# Antibody substitutions against a sponge SWIRM domain-containing protein

The starting design is an antibody Fv directed at a SWIRM domain-containing protein from the sponge Amphimedon queenslandica. All structures and binding effects here come from computation, with nothing measured in a laboratory.

Target: MCSTGKTKYSLTPLNITYSPGVEQLDHEEKQICSVHRILPDVYLHCKGVMIAESRKCGGKLRLMDARKLCRIDVNKTRKIYNHLVSKKLVQPPS

Starting design: VH: QVQLQQSDAELVKPGASVKISCKASGYTFTYVIIHWAKQKPEQGLEWIGYIFLEVSFAKYNEKFKGKATLTADKSSSTAYMQLNSLTSEDSAVYFCKRRGSDHWGQGTTLTVSS VL: DIQMTQSPASLSVSVGETVTITCRASENIYDELAWYQQKQGKSPQLLVYAASKLADGVPSRFSGSGSGTQYSLKINSLQSEDFGSYYCQHDYDANLTFGGGTRLEIK

Folding the sequences together gives this model.
């Protein structure tokens, strides 16, 4: 069955209460991980590699390069990337 | 089981720089965030910034940009804070703290005296 | 940034009395609030986390309450070892934000 997106069939939020790394997340990061079913340690890894890569280019990082850095679902990668941009931790290309 | 051990007290002259260390020991999750805070005598706690240890990414309270520089050595699980152009206003106890509310360093007293 | 306003700044009370310390956040912090006790010359020690959960080893005369933007720490039947400074702190965001502190002194 070809689906146009997740919104037709919602997934239950992930219970991350006891997941390794959860205590290193702020509130919004906990919500992102729970809602989009991203383990906290996976989130923190992706955050780290995206920030590190952005330093090679004055704080800028393309979403397509972020996808190559994270070995997870492309939609989950996009959620992490967009959050980092919203917090000015990485910048999109101009 | 997790412990944060800070470097010893420092007595320094105005204009100098100092580097305070905070070594994490015990098993810790790889993606550790270490906060730094300042406390002058008889005063409250003031947030300086944090460092994401894995990639040495630092974020600062605007008040401390230019005064403090946060770095890390991943291989030794050690965070560092360098304070530059010291004045008597920098005399304080400095704490490191792991995010997660219950892991504080013992504090490092810095005295800036002519 | 989300500001924390802590009151009162100081209290002079007797052993056996009941004390309430309050913190107000400028925005909803969703119970991401901790209370610390600090003795002079020592690191802060956790009393309460998640607004109302008592940390291990903390006497039951301490209790935290509140939600949203309004939070309180209550100390019933004060003991001599309870004198010192108290701080609220939130980490709802990436920042580590402290209240101004409350000095609790023997009358």
């Amino acid at each position: 069955m070809c689906s146009t997106g997740k919104t037709k069939y919602s997934l239950t939020p992930l219970n991350i209460t006891y997941s390794p790394g959860v205590e290193q997340l702020d509130h919004e990061e906990k919500q992102i991980c729970s809602v989009h079913r991203i383990l906290p340690d996976v989130y923190l890894h992706c955050k780290g590699v995206m920030i590190a890569e952005s330093r090679k280019c004055g704080g800028k990082l393309r979403l397509m390069d972020a996808r190559k850095l994270c070995r997870i679902d492309v939609n989950k990668t996009r959620k992490i990337y967009n959050h980092l941009v919203s917090k000015k931790l990485v910048q999109p290309p101009s | 089981q997790v412990q944060l051990q800070q470097s010893d007290a420092e007595l320094v002259k105005p204009g100098a720089s100092v580097k305070i260390s905070c070594k994490a020991s015990g098993y810790t999750f790889t993606y550790v965030i270490i906060h730094w805070a300042k406390q002058k005598p008889e005063q409250g706690l003031e947030w300086i910034g944090y460092i994401f240890l894995e990639v040495s990414f630092a974020k600062y309270n605007e008040k401390f940009k230019g005064k403090a520089t946060l770095t890390a050595d991943k291989s030794s699980s050690t965070a560092y804070m360098q304070l530059n152009s010291l004045t008597s206003e920098d005399s304080a106890v400095y704490f490191c703290k792991r995010r997660g509310s219950d892991h504080w360093g013992q504090g490092t007293t810095l005295t800036v005296s002519s | 940034d989300i500001q924390m306003t802590q009151s009162p700044a100081s209290l002079s009370v007797s052993v056996g009395e009941t004390v309430t310390i309050t913190c107000r956040a400028s925005e909803n912090i969703y119970d991401e609030l901790a209370w610390y006790q600090q003795k002079q010359g020592k690191s802060p020690q956790l009393l309460v986390y998640a607004a109302s959960k008592l940390a291990d080893g903390v006497p039951s005369r301490f209790s935290g309450s509140g939600s949203g933007t309004q939070y309180s720490l209550k100390i019933n039947s004060l003991q001599s070892e309870d004198f010192g400074s108290y701080y609220c702190q939130h980490d709802y965001d990436a920042n580590l934000t402290f209240g101004g502190g409350t000095r609790l002194e023997i009358k």

Numbering is sequential along each chain, without an antibody numbering scheme. Heavy-chain CDR-H1 and CDR-H2 lie against a helical face of the target, from Asp41 to Arg55. CDR-H3 meets the target's Glu23 to Asp26, and the light chain gathers around target His27. Each round alters the template, meaning the best design so far, and is compared with it.

## Round 1: heavy-chain Phe57→Ile

Phe57 in CDR-H2 rests against target Ile51, Arg55 and Leu89. What does isoleucine do in its place?

Prediction: The substitution is predicted to impair binding and is dropped. Isoleucine keeps target Ile51 and Arg55 but misses Leu89, probably because it has less reach than the ring.

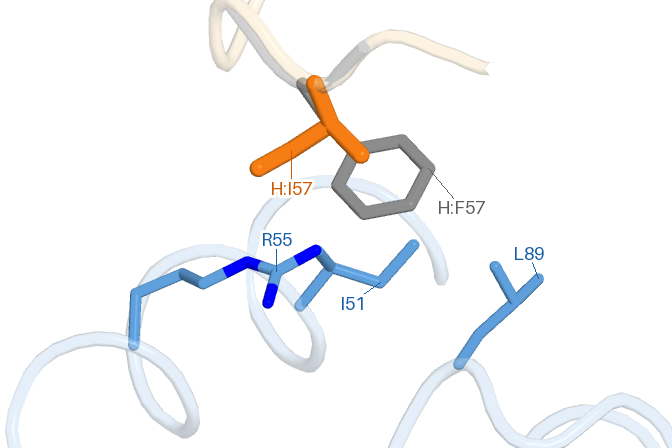
Heavy-chain Phe57→Ile beside target Ile51, Arg55 and Leu89, with the old side chain gray, the new one orange and target residues blue. In every panel, a dashed line is a polar contact in that particular model; some don't hold up in repeat predictions, and the text doesn't count them.

## Round 2: light-chain Tyr92→Lys/Ala94→Thr

In CDR-L3, Tyr92 lies against target His27 and shares a backbone-to-backbone hydrogen bond with it, while Ala94 only grazes target Asp26. How do lysine and threonine fare?

Prediction: The pair is predicted to improve binding and enters the template. Lys92 keeps the backbone bond without the packing, and Thr94 hydrogen-bonds to target Asp26. A hydroxyl suits that carboxylate, but this round cannot separate the two substitutions.

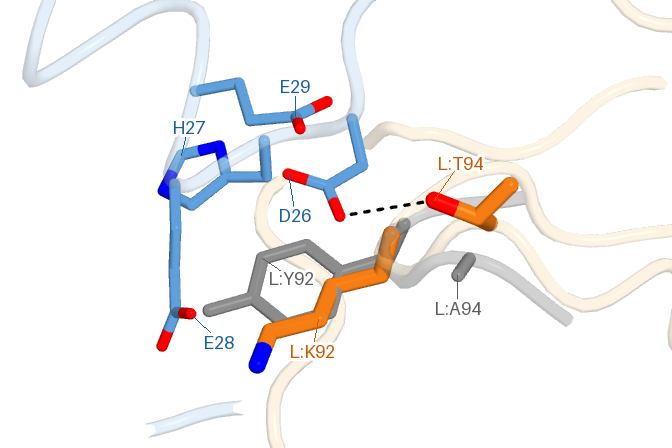
Light-chain Tyr92→Lys/Ala94→Thr near target Asp26 and His27.

## Round 3: heavy-chain Phe57→Ile

In the updated template, Phe57 contacts target Ile51 and Leu89. How does isoleucine compare now?

Prediction: Again it is predicted to be harmful, so phenylalanine stays. Ile57 touches target Ile51, Ala52 and Arg55, yet still misses Leu89, suggesting that bridging the helix and that loop residue matters.

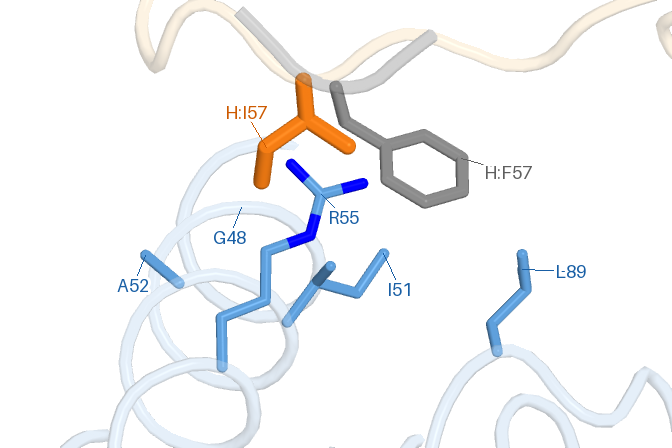
Heavy-chain Phe57→Ile with target Ile51, Ala52, Arg55 and Leu89.

## Round 4: heavy-chain Val55→Gln

Val55 in CDR-H2 covers target Gly48 and Ala52, and its backbone hydrogen-bonds to target Arg55. What happens with glutamine?

Prediction: Glutamine is predicted to impair binding and is set aside. It keeps the backbone bond but trades target Gly48 for Ile51. Heavy-chain Phe52 and Lys59 gain contacts, while heavy-chain Ile33 loses its bond to target Gln24. A compact nonpolar group probably fits this shallow patch better.

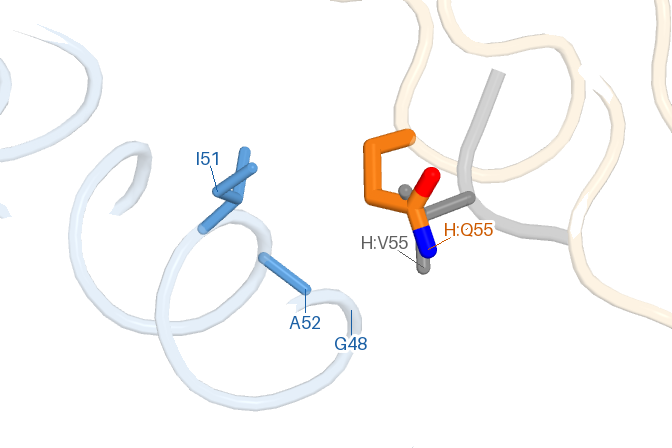
Heavy-chain Val55→Gln against target Gly48, Ile51 and Ala52.

## Round 5: heavy-chain Arg99→Ser

Arg99 in CDR-H3 lies along target Gln24 and Asp26. Its backbone bonds to Gln24, and it also hydrogen-bonds to the target backbone at Gln24 and Leu25. What follows from serine here?

Prediction: Serine is predicted to impair binding severely, and arginine remains. Ser99 merely brushes target Glu23 and Gln24, and light-chain Lys92 and Thr94 lose their hydrogen bonds too. The long arginine may hold this target segment in register with both chains.

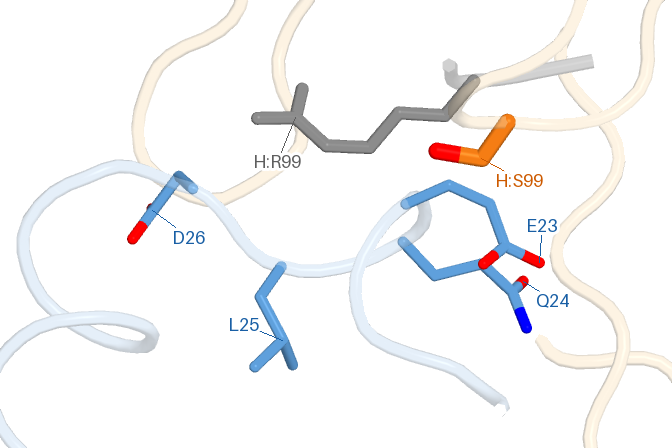
Heavy-chain Arg99→Ser alongside target Glu23, Gln24, Leu25 and Asp26.

## Round 6: heavy-chain Ile33→Tyr

Ile33 in CDR-H1 makes a backbone hydrogen bond to target Gln24. What is the effect of tyrosine?

Prediction: It is predicted to be helpful and joins the template. Tyr33 keeps the bond, presses against target Gln24 and hydrogen-bonds to target Lys47, while heavy-chain Val32 also meets Gln24. A ring tipped with a hydroxyl seems well suited to linking these two parts of the site.

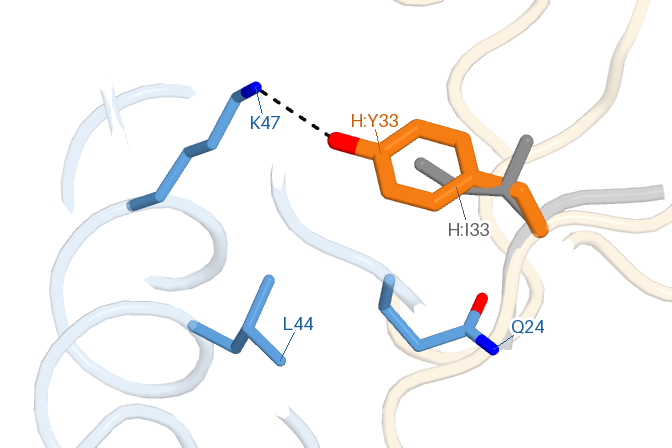
Heavy-chain Ile33→Tyr near target Gln24, Leu44 and Lys47.

## Round 7: heavy-chain Phe29→Tyr

Phe29 in CDR-H1 sits against target Pro20, Gly21, Asp41 and Leu44. What does an added hydroxyl do?

Prediction: The substitution is predicted to be harmless but brings no gain, so Phe29 stays. Tyr29 retains only a faint touch on target Gly21, and the contacts do not explain why this costs so little.

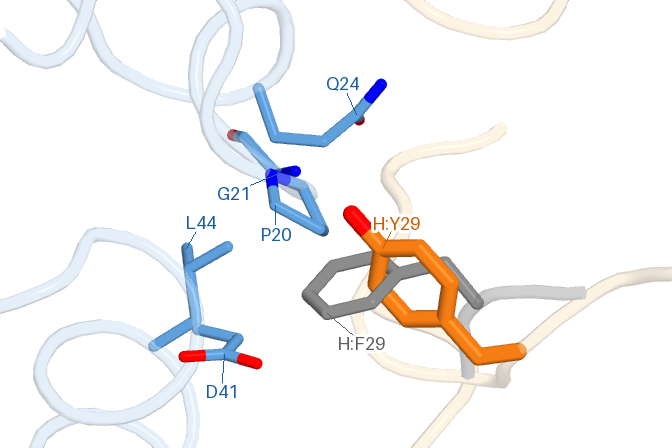
Heavy-chain Phe29→Tyr with target Pro20, Gly21, Asp41 and Leu44.

## Round 8: heavy-chain Phe29→Met

How does flexible methionine compare with the same ring, which spans target Pro20, Gly21, Asp41 and Leu44?

Prediction: Predicted binding is about the same, and the template stands. Met29 has no consistent target contact. Both replacements suggest that the ring contributes less than its packing implies.

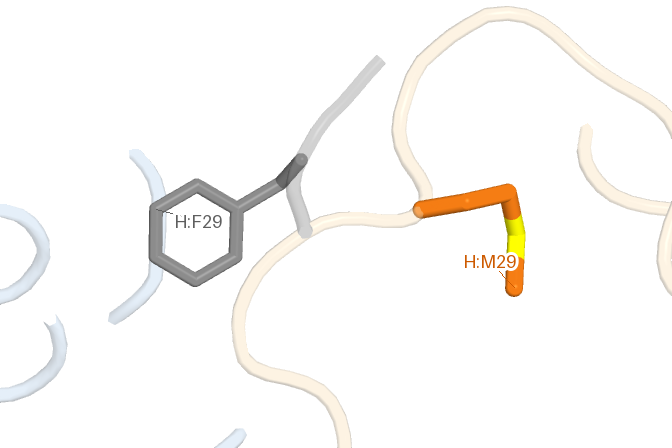
Heavy-chain Phe29→Met, with the old binder overlaid on the new pose and no target residue close enough to draw.

## Round 9: light-chain Lys92→Tyr

Lys92 now both touches target His27 and shares a backbone bond with it. What comes of restoring tyrosine?

Prediction: The reversal is predicted to be neutral, and lysine is retained. Tyr92 makes the same contacts. Since the two appear interchangeable, light-chain Thr94 is the likelier source of the gain in round 2.

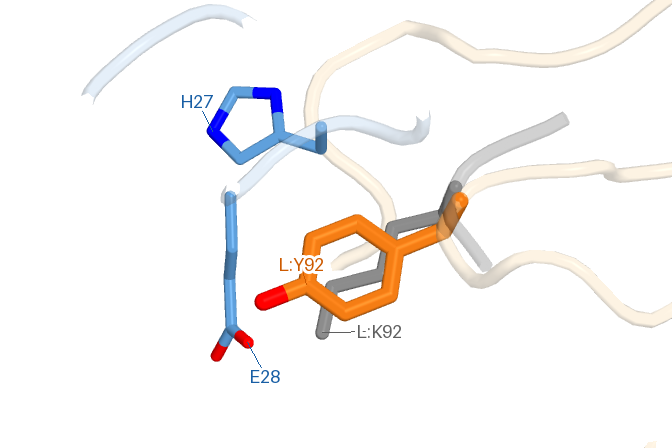
Light-chain Lys92→Tyr beside target His27 and Glu28.

## Round 10: heavy-chain Arg99→Gln

Arg99 lies against target Gln24 and hydrogen-bonds with both Gln24 and Leu25. How does glutamine perform?

Prediction: It is predicted to be harmful and is discarded. Gln99 preserves the contacts with target Gln24 but loses the bond to the Leu25 backbone. Glutamine and serine both lack arginine's reach and positive charge, either of which could matter along this acidic stretch.

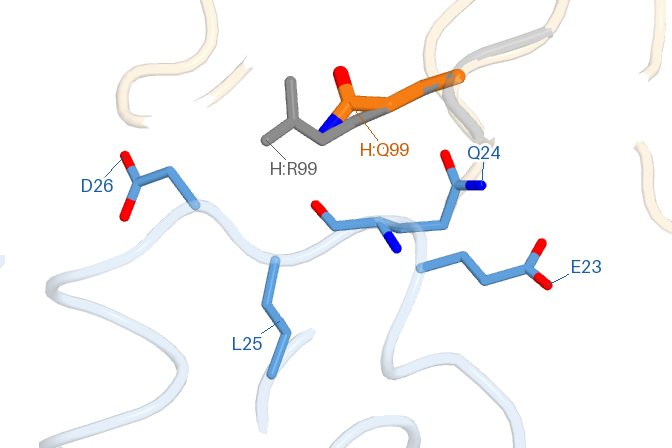
Heavy-chain Arg99→Gln along target Glu23, Gln24, Leu25 and Asp26.

## Round 11: heavy-chain Tyr31→Gly / light-chain Asp93→Tyr

Tyr31 in CDR-H1 rests on target Leu44 and His45 and hydrogen-bonds to the latter. Asp93 in CDR-L3 skims target Asp26. What is the combined effect?

Prediction: Together they are predicted to impair binding, and neither is kept. Gly31 hardly reaches target Gln24 and Leu44, heavy-chain Phe29 loses some packing, and Tyr93 remains marginal. Removing the Tyr31 ring is a plausible cause, though it is not tested alone.

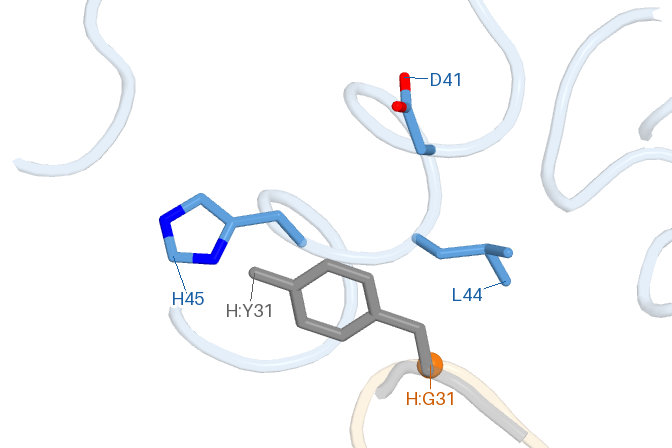
Heavy-chain Tyr31→Gly near target Asp41, Leu44 and His45.

## Round 12: light-chain Asp93→Ser

Asp93 makes only glancing contact with target Asp26. What does removing its charge do?

Prediction: Serine is predicted to be harmless, leaving the template as it is. Ser93 is just as peripheral, so the two acids probably interact little in this pose.

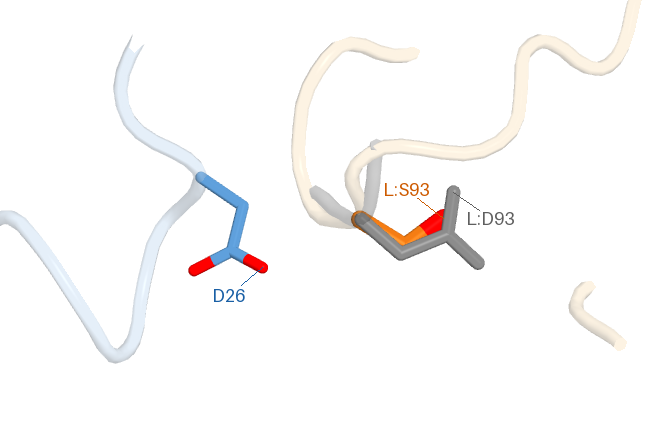
Light-chain Asp93→Ser near target Asp26.

## Round 13: heavy-chain Gly100→Asp

Gly100 in CDR-H3 lightly touches target Glu23. How does aspartate fare there?

Prediction: It is predicted to be very harmful and is rejected. Asp100 presses against target Glu23, bringing like charges together. Repulsion may contribute, as may the loss of glycine's small size and flexibility.

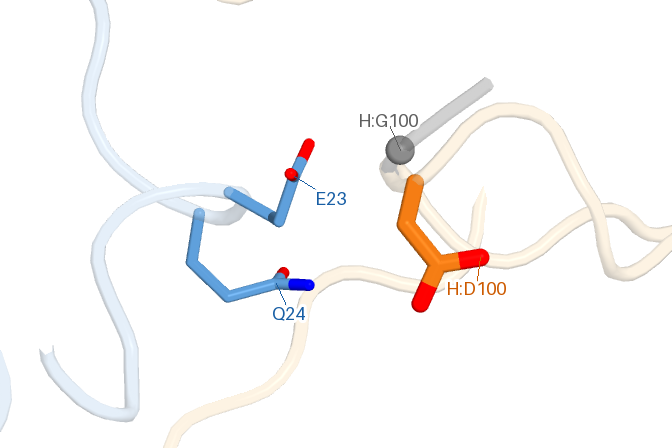
Heavy-chain Gly100→Asp beside target Glu23 and Gln24.

## Round 14: heavy-chain Gly100→Val

What if the same glycine, at the edge of target Glu23, becomes uncharged valine?

Prediction: Valine too is predicted to impair binding sharply, so glycine stays. Val100 makes no lasting target contact, and heavy-chain Phe29 and Val32 lose packing. Charge cannot explain both results; the loop more likely needs glycine's small size or backbone freedom.

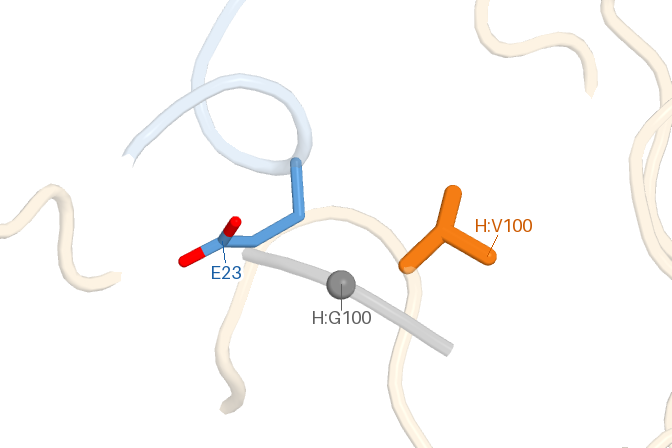
Heavy-chain Gly100→Val near target Glu23.

## Round 15: light-chain Tyr30→Ser/Asp91→Ala

Tyr30 in CDR-L1 leans on target His27, while Asp91 in CDR-L3 grazes target Asp26 and His27. What happens when both shrink?

Prediction: The pair is predicted to make little difference and is not adopted. Ser30 still contacts target His27, and Ala91 stays on the fringe. Neither the ring nor the acid appears essential.

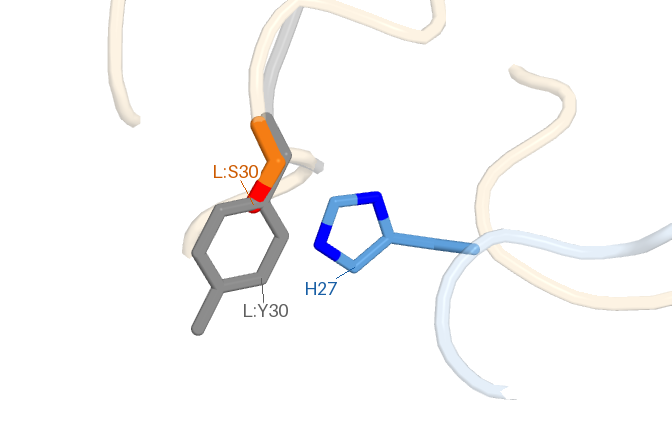
Light-chain Tyr30→Ser next to target His27.

## Round 16: light-chain Tyr30→Arg/Lys92→Asn

Tyr30 and Lys92 both touch target His27, and Lys92 adds its backbone bond. How do arginine and asparagine compare?

Prediction: This combination is predicted to impair binding greatly and is dropped. Arg30 scarcely meets target His27, Asn92 loses steady contact, and light-chain Asp93 comes close to like-charged target Asp26. Heavy-chain Arg99 also loses its bond to target Leu25. The pose seems disturbed, but neither substitution can be singled out.

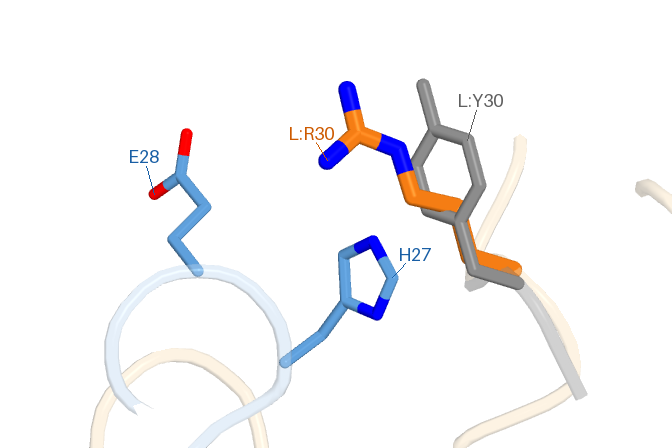
Light-chain Tyr30→Arg near target His27 and Glu28, with the old binder overlaid on the new pose.

## Round 17: heavy-chain Ser56→Gln

Ser56 in CDR-H2 makes only slight contact with target Arg55 in this template. What does a longer polar residue do?

Prediction: Glutamine is predicted to be harmless, without earning a place in the template. It hydrogen-bonds to target Arg55 through its backbone, which may explain why the side chain matters little.

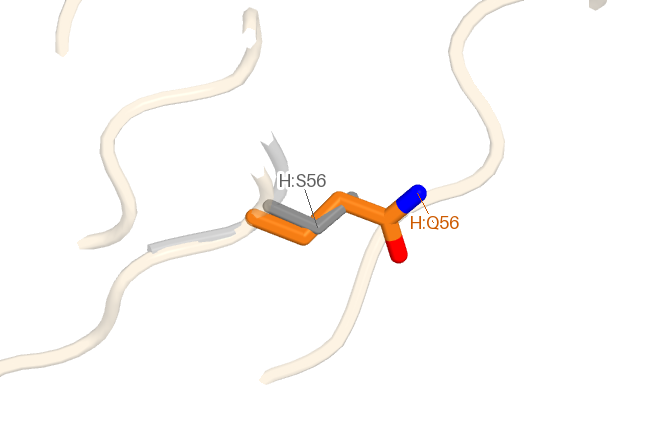
Heavy-chain Ser56→Gln, with no target residue close enough to draw.

## Round 18: heavy-chain Glu54→Phe

Glu54 in CDR-H2 has no consistent contact with the target. What does phenylalanine do here?

Prediction: It is predicted to improve binding and is kept. Phe54 settles onto target His45, Gly48 and Val49. Heavy-chain Tyr31 gains contact with target Asp41, while heavy-chain Val32 leaves target Gln24. The ring probably covers a largely nonpolar patch that suits glutamate poorly.

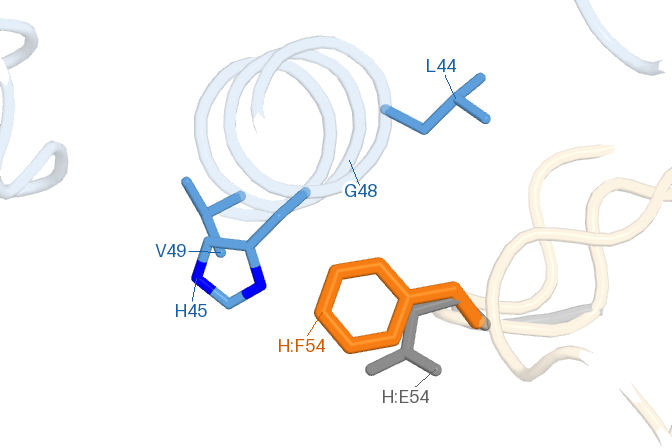
Heavy-chain Glu54→Phe against target His45, Gly48 and Val49.

## The resulting design

The best design carries heavy-chain Ile33→Tyr/Glu54→Phe and light-chain Tyr92→Lys/Ala94→Thr. It is predicted to bind far better than the starting design, and its interface is modelled with confidence.

Final design: VH: QVQLQQSDAELVKPGASVKISCKASGYTFTYVYIHWAKQKPEQGLEWIGYIFLFVSFAKYNEKFKGKATLTADKSSSTAYMQLNSLTSEDSAVYFCKRRGSDHWGQGTTLTVSS VL: DIQMTQSPASLSVSVGETVTITCRASENIYDELAWYQQKQGKSPQLLVYAASKLADGVPSRFSGSGSGTQYSLKINSLQSEDFGSYYCQHDKDTNLTFGGGTRLEIK

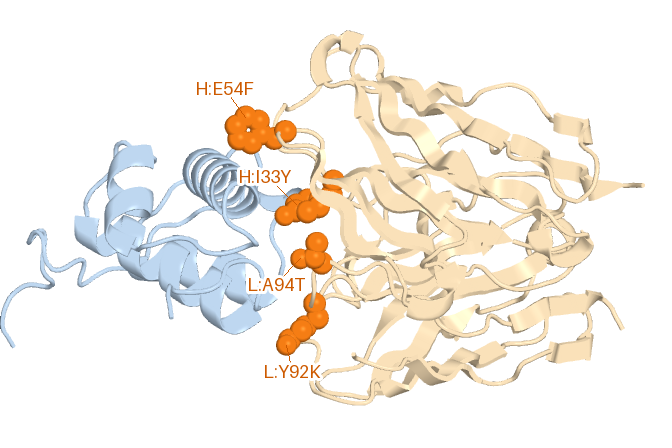
The whole final complex, with the target pale blue, the binder pale orange and side chains that differ from the start as orange spheres.

## What this target wants from a binder

On the target's helical face, the predictions favor aromatic and compact nonpolar side chains: heavy-chain Phe54 over target His45, Gly48 and Val49, heavy-chain Val55 over target Gly48 and Ala52, and heavy-chain Phe57 reaching target Leu89. Heavy-chain Tyr33, and probably Tyr31, pair ring packing with hydrogen bonds, to target Lys47 and His45 respectively.

Along target Glu23 to His27, they favor precise polar contacts: heavy-chain Arg99 on the target backbone, flexible heavy-chain Gly100 next to it, and probably the light-chain Thr94 hydroxyl at target Asp26. Light-chain position 92 holds target His27 by its backbone with either lysine or tyrosine. Salt bridges from heavy-chain Arg98 to target Glu23 and light-chain Glu32 to target Lys30 are present but untested, as is the packing of heavy-chain Phe52.

Heavy-chain positions 29 and 56 and light-chain position 93 tolerate the single substitutions tried. The predictions argue against shortening heavy-chain Arg99, replacing heavy-chain Gly100, putting glutamine at heavy-chain position 55, exchanging the heavy-chain Phe57 ring for isoleucine, or combining light-chain Arg30 with Asn92.